Engineer: The starting design is a nanobody against the pentacotripeptide-repeat region of a PRORP domain-containing protein from flowering plants (Mesangiospermae).

Target: MPQNGINPNTSTYNTMIAMFCHHRKEQQALQYLKNLENSPYCKPDVQSFYPLLKLYLRDGKTDKCLILLDDMVKKHHLCLDLAAFTLLIHGLCRANNCKWAYQLFREMIRQNIMPKYLTCSLLLKEVKEKNMYDAAAMIEDFMKKMKSS

Starting nanobody: QVQLQESGGGLVQPGGSLRLSCAASGFSIRDAIMGWFRQAPGKEREFVAASDFLGLRTNYADSVKGRFTISTDNAKNTVYLQMNSLNSGDTAVYYCAAADLTVDYIDRPEEYDYWGQGTQVTVSS

Predicted structure:
């Protein structure tokens, strides 16, 4: 809630969202995010969503993670960066949703954001374990190109 | 059991608008490529629009680009096709379809495993 004569900025909201996520207070974090989204004075940025994404991925709640990503991309027109893609790919793999991890990997490459070798290696292992052989072939081809450059 | 049920078709005058709905059951639209195809009498089924849930892979046929918009309602597990500026060339049965998220080509009907029964759209002169 805004204090008398002082309007919270995005950084203020992000601090509260991160604090509530650290304490696993999902509903309170979501309320602060909702207030930020509806604020006439400031707008969400990637840091507004990052703590909730981490919380959902840690808890294996991949459906809530995807809904939040939809808001980030479609409602707020936010672009994912290397850190966000890495967080999502690794977290989705741990949450047993490597199909979405692979989809994000392809998008990361399409945007010319180079995945780290460890991210490629992790994803390759996961898609092989799930018998996603076409995905595995794509990742292996990409990794060969990384070595040759 | 996967089911796709289209609705919202009908008769409309040229220049008019319609919104088609496709209610999905048996799976989450968040985990699929959702597409719209259409088939006019005597013609092959043709691609209209498709997208993943996040819109990372979104495509429209050239004939509808700028006039049609694919969208979703997560709470209802439903995909929409907003059709504006309709003309007689848009008259067809419109089909909703779903494909595995990882398919290589979202504009090819052979990539889609599940199909609705279709809804008729007729643009009268």
């Amino acid at each position: 809630m805004p204090q008398n004569g002082i309007n919270p900025n995005t950084s203020t909201y992000n601090t509260m969202i991160a604090m509530f996520c650290h304490h696993r207070k999902e509903q309170q974090a979501l309320q602060y995010l909702k207030n930020l989204e509806n604020s006439p004075y400031c707008k969400p940025d990637v840091q507004s969503f990052y703590p909730l994404l981490k919380l959902y991925l840690r808890d294996g709640k991949t459906d809530k993670c995807l809904i939040l990503l939809d808001d980030m991309v479609k409602k707020h027109h936010l672009c994912l960066d290397l850190a966000a893609f890495t967080l999502l790919i690794h977290g989705l793999c741990r949450a047993n949703n490597c199909k979405w991890a692979y989809q994000l990997f392809r998008e990361m490459i399409r945007q010319n954001i180079m995945p780290k070798y460890l991210t490629c290696s992790l994803l390759l292992k996961e898609v092989k374990e799930k018998n996603m052989y076409d995905a595995a072939a794509m990742i292996e081809d990409f990794m060969k190109k990384m070595k040759s450059s | 059991q996967v089911q796709l049920q289209e609705s919202g078709g009908g008769l409309v005058q040229p220049g008019g608008s319609l919104r088609l709905s496709c209610a999905a059951s048996g799976f989450s639209i968040r985990d699929a490529i959702m597409g719209w195809f259409r088939q006019a009498p005597g013609k092959e089924r043709e691609f209209v629009a498709a997208s993943d849930f996040l819109g990372l892979r979104t495509n429209y046929a050239d004939s509808v680009k700028g006039r049609f918009t694919i969208s979703t309602d997560n709470a209802k597990n439903t995909v929409y096709l907003q059709m504006n500026s309709l003309n007689s060339g848009d008259t067809a049965v419109y089909y909703c379809a779903a494909a595995d998220l990882t398919v290589d080509y979202i504009d090819r009907p052979e990539e889609y495993d599940y199909w609705g029964q279709g809804t008729q759209v007729t643009v009268s002169s």

With each chain numbered sequentially, how does it sit?

Analyst: It lies across a helical surface around target W100. In CDR1, R30 forms a salt bridge with target D63, rests against I67 and makes a backbone hydrogen bond to W100. In CDR2, F53 and L54 cover target D70, with L54 also reaching L69 and W100. In CDR3, D100 pairs with target K99, beside the binder's L101 and T102. Every structure and outcome here is computed, not measured.

Engineer: The first round is L54V, in CDR2. How does it fare?

Analyst: It ranks lower than the start. Leucine lies against target L69, D70 and W100, while the valine variant has no reliable pose. Valine is a carbon shorter and may not reach across that patch.

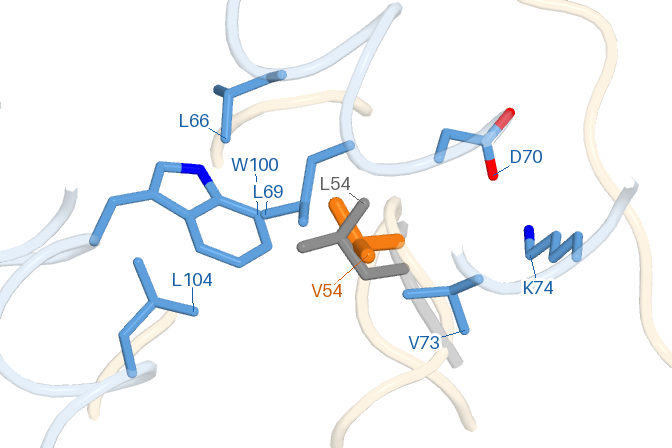
L54V beside target L69, D70 and W100, with the old side chain gray, the new one orange and target residues blue. Throughout, dashed lines are the polar contacts of just the one model drawn; the description keeps to bonds found in a majority of the models.

Engineer: What about I33V+D52P+V103T, one mutation in each CDR?

Analyst: A predicted loss, with no dependable placement. Binder D52 touches target W100 and hydrogen-bonds to Q103, a side-chain bond proline cannot make. Binder I33 has no consistent contact and V103 only grazes target R106, so D52P is a suspect, though nothing isolates it.

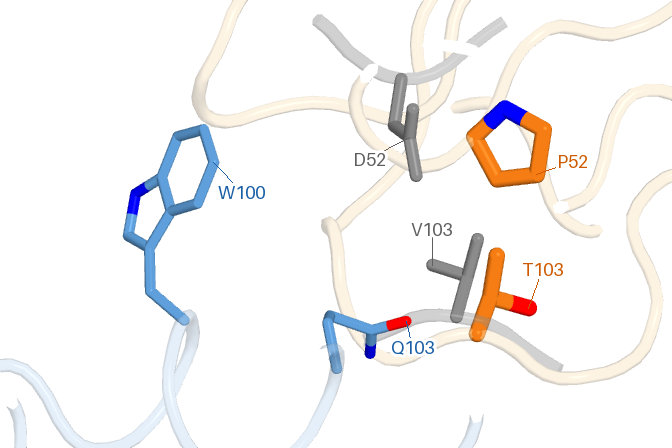
D52P and V103T, with target W100 and Q103.

Engineer: And G55A+L101Y, in CDR2 and CDR3?

Analyst: Predicted affinity is lower, and the pose is uncertain. Binder G55 only brushes target K74, while L101 nestles against K99 and W100. Tyrosine may be too bulky there, but the alanine could also contribute.

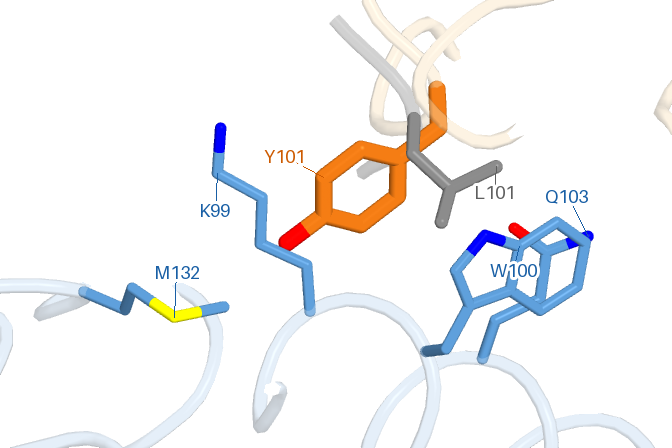
L101Y near target K99, W100 and Q103.

Engineer: What does G55S do alone?

Analyst: It gives a predicted gain and becomes the parent. Serine turns that marginal contact into a hydrogen bond with target K74. A small hydroxyl suits the lysine's amino group, which probably explains the benefit.

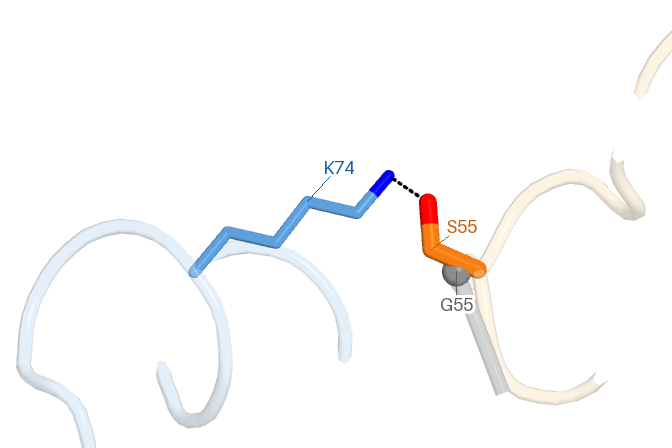
G55S beside target K74.

Engineer: Next is R30Y+L101V, in CDR1 and CDR3.

Analyst: That ranks far lower and has no trustworthy pose. In this parent, binder R30 retains its backbone bond to target W100, and L101 meets K99 and W100. A rigid ring at 30 or a shortened side chain at 101 could unsettle that region.

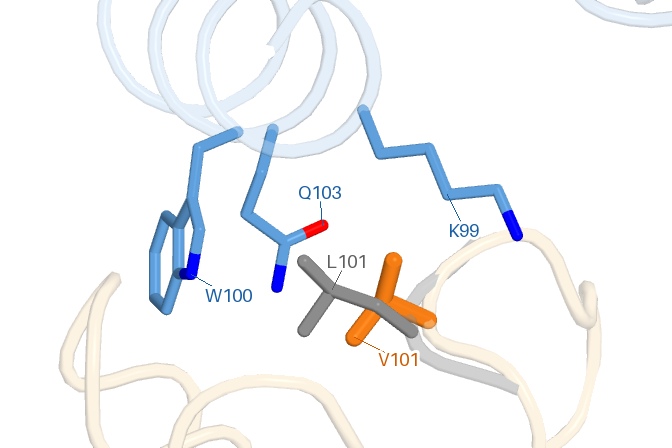
L101V laid onto the earlier design's pose, with target K99, W100 and Q103.

Engineer: How does R30I+T102V+V103A compare, in the same loops?

Analyst: It ranks higher, so all three carry forward. Binder I30 keeps the backbone bond to target W100 and settles against D63, L66 and I67, a largely nonpolar patch suited to isoleucine. Binder V102 swaps a hydroxyl for a methyl and adds target Q103 and M132 to K99 and Y102. A103 loses the faint contact with target R106.

Elsewhere, binder F53 reaches W100 and R57 leans against R106, while D31 comes near the similarly charged target D63. Better nonpolar packing is a plausible cause, but the credit is shared.

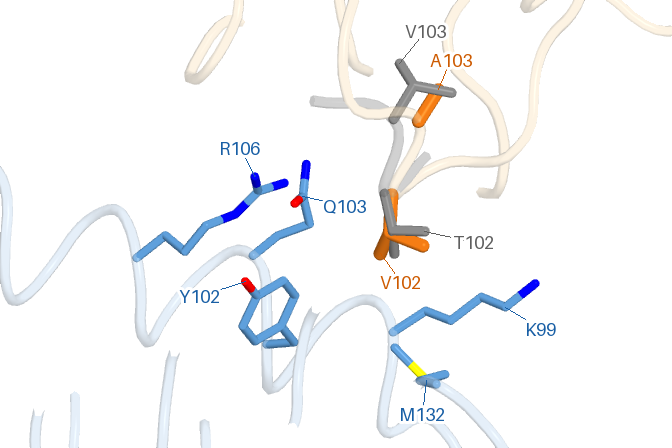
T102V and V103A, with target K99, Y102, Q103, R106 and M132.

Engineer: Then I30F+L101Y+V102E?

Analyst: A large predicted loss, without a credible pose. Binder I30 and V102 hold the contacts just described, and L101 now also touches target Q103, with a backbone bond to it. Rings may crowd those sites, and glutamate puts a charge where valine meets target Y102 and M132. Their effects can't be separated.

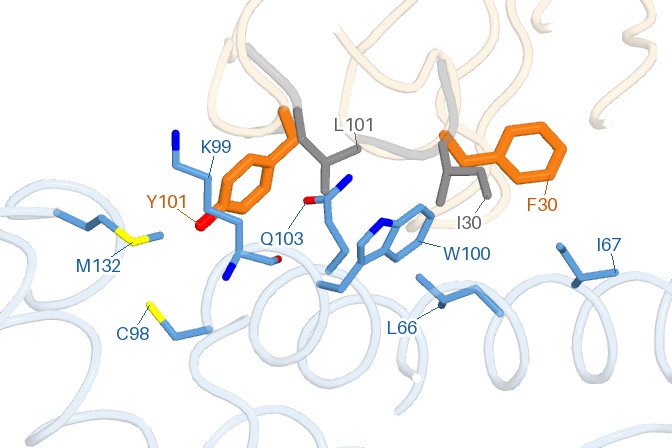
I30F and L101Y laid onto the earlier design's pose, near target L66, I67, K99 and W100.

Engineer: What comes of D31S+E111K, in CDR1 and CDR3?

Analyst: Predicted affinity is higher, and this is the new parent. Serine makes no lasting target contact, but removes the negative charge near target D63, which may relieve repulsion. Binder position 111 stays clear of the target before and after, so contacts don't explain any part it plays.

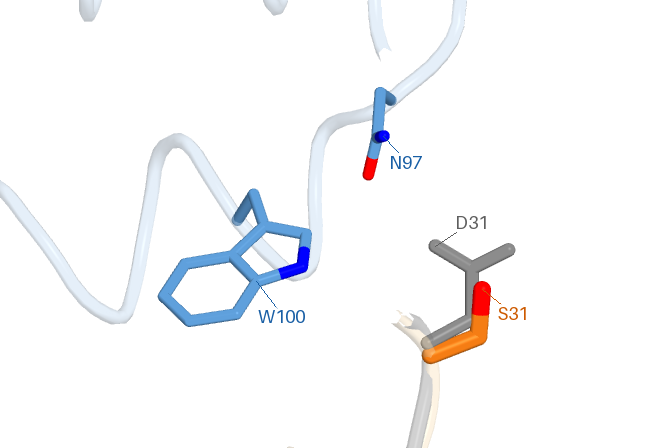
D31S, with target N97 and W100.

Engineer: And D100E, in CDR3?

Analyst: It ranks far lower. Binder D100 forms the salt bridge with target K99, and the glutamate variant cannot be placed reliably. The charge is unchanged, so the extra methylene probably spoils the pairing geometry or the loop's shape.

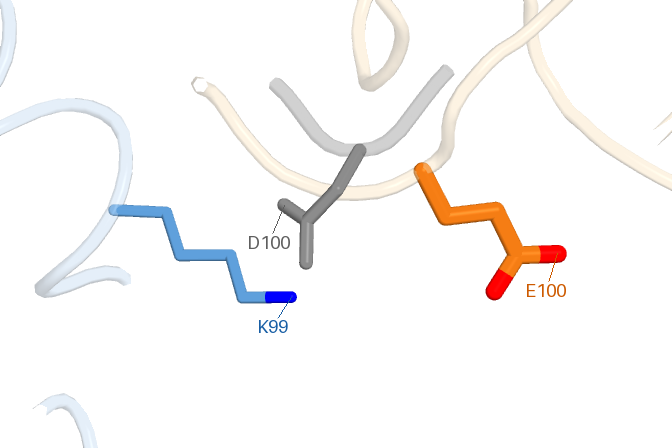
D100E laid onto the earlier design's pose, beside target K99.

Engineer: Where does I30Y+F53H+R57H land, in CDR1 and CDR2?

Analyst: Far below the parent in predicted affinity. Binder Y30 keeps target I67 and the W100 backbone bond but loses D63 and L66. H53 keeps W100 and the K74 backbone bond but gives up I67 and D70. H57 only skims target Q103 and R106, and binder S55 loses its bond to K74.

Binder D104 trades its proximity to target D134 for a salt bridge with R106. That apparently cannot offset the thinner packing.

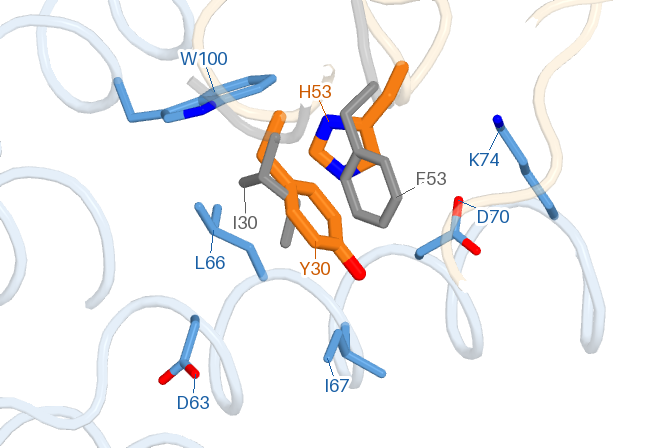
F53H and I30Y, with target D63, L66, I67, D70, K74 and W100.

Engineer: What about S55R+D104T, in CDR2 and CDR3?

Analyst: It ranks about level, and the parent stays. Arginine replaces the hydrogen bond to target K74 with a neighboring positive charge. Binder F53 also loses its K74 bond, and V102 its contact with target Y102. Threonine removes a negative charge near target D134, so costs and benefits may cancel.

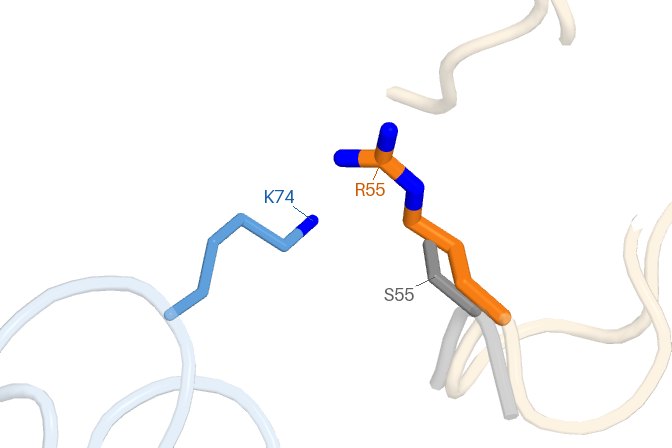
S55R beside target K74.

Engineer: How does F53G do, in CDR2?

Analyst: The result is a predicted loss. The backbone bond to target K74 survives, but the ring's contacts with I67, D70 and W100 vanish. Binder I30 also loses D63 and I67, and S55 its K74 bond. Framework T72 and N74 gain hydrogen bonds to target K74 and D70, respectively, which seem a poor substitute for the ring.

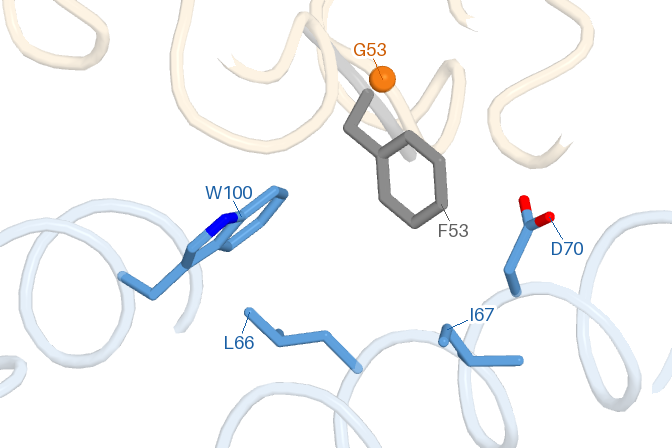
F53G, with target L66, I67, D70 and W100.

Engineer: And L56N, in the same loop?

Analyst: Predicted affinity is much lower. Leucine rests against target E107, whereas with asparagine the pose shifts, leaving it at the fringe of target V73, K74 and H77. Binder I30 now lies against W100 but loses its backbone bond there and its D63 contact. Binder D52 leaves W100, and R57 approaches the positive target R110. Leucine's nonpolar bulk may help hold the orientation.

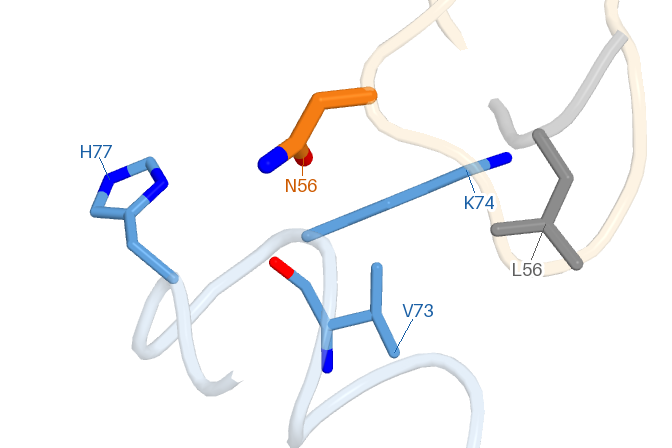
L56N near target V73, K74 and H77, with the old binder laid onto the new pose.

Engineer: What happens with I30R+D52T+L54I, in CDR1 and CDR2?

Analyst: It ranks much lower. Binder R30 forms a salt bridge with target D63 but gives up L66, I67 and the W100 backbone bond. T52 still touches W100, and I54 exchanges target L69 for L66. Binder S55 loses its K74 bond, while D104 gains bonds to target Y102 and R106. Again, new polar pairings don't seem to repay the disrupted fit.

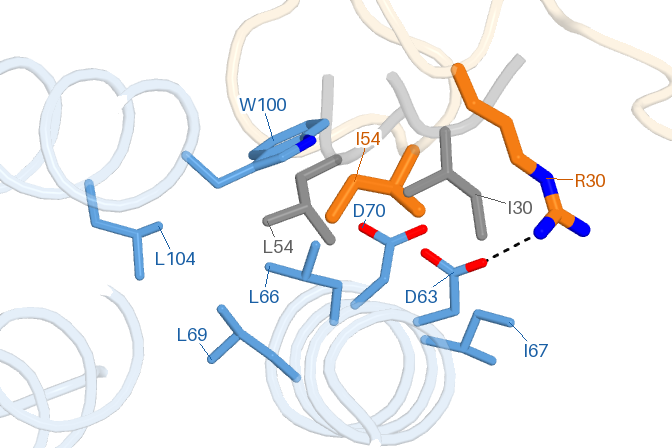
L54I and I30R, with target D63, L66, I67, L69, D70 and W100.

Engineer: And I30R+L54A+L101F, across all three CDRs?

Analyst: The predicted loss is large, and no pose is convincing. All three original residues contact target W100. Arginine brings charge to 30, alanine may leave a gap at 54, and phenylalanine may crowd 101, though no single cause is established.

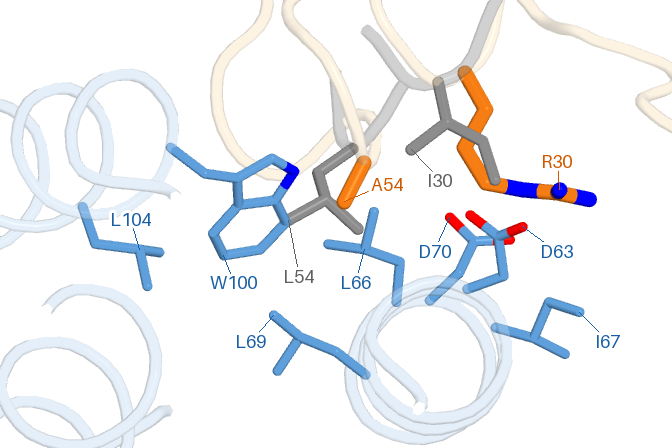
I30R and L54A, with target L66, I67, L69, D70 and W100.

Engineer: Which design is best overall?

Analyst: The one carrying R30I+D31S+G55S+T102V+V103A+E111K. It ranks far higher than the start, with a confidently predicted interface.

Final nanobody: QVQLQESGGGLVQPGGSLRLSCAASGFSIISAIMGWFRQAPGKEREFVAASDFLSLRTNYADSVKGRFTISTDNAKNTVYLQMNSLNSGDTAVYYCAAADLVADYIDRPEKYDYWGQGTQVTVSS

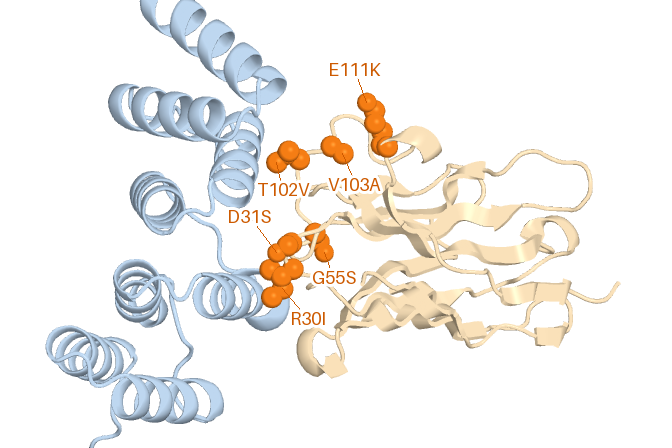
The final complex, target pale blue and binder pale orange, with side chains that differ from the start as orange spheres.

Engineer: So what does this target want from a binder?

Analyst: The predictions favor nonpolar packing around target W100 and the L66 to D70 stretch, supplied by binder I30, F53, L54 and L101. Binder L56 against target E107 and V102 against Y102 and M132 extend that surface. The favored polar partners are short: aspartate at 100 for target K99, and serine at 55 for K74. A neutral residue at 31 may also help near target D63.

They argue against shrinking 53 or 54, putting asparagine at 56, or lengthening D100. Rings at 30 or 101 also accompany predicted losses, though always alongside other mutations. A new salt bridge appears not to be worth lost packing.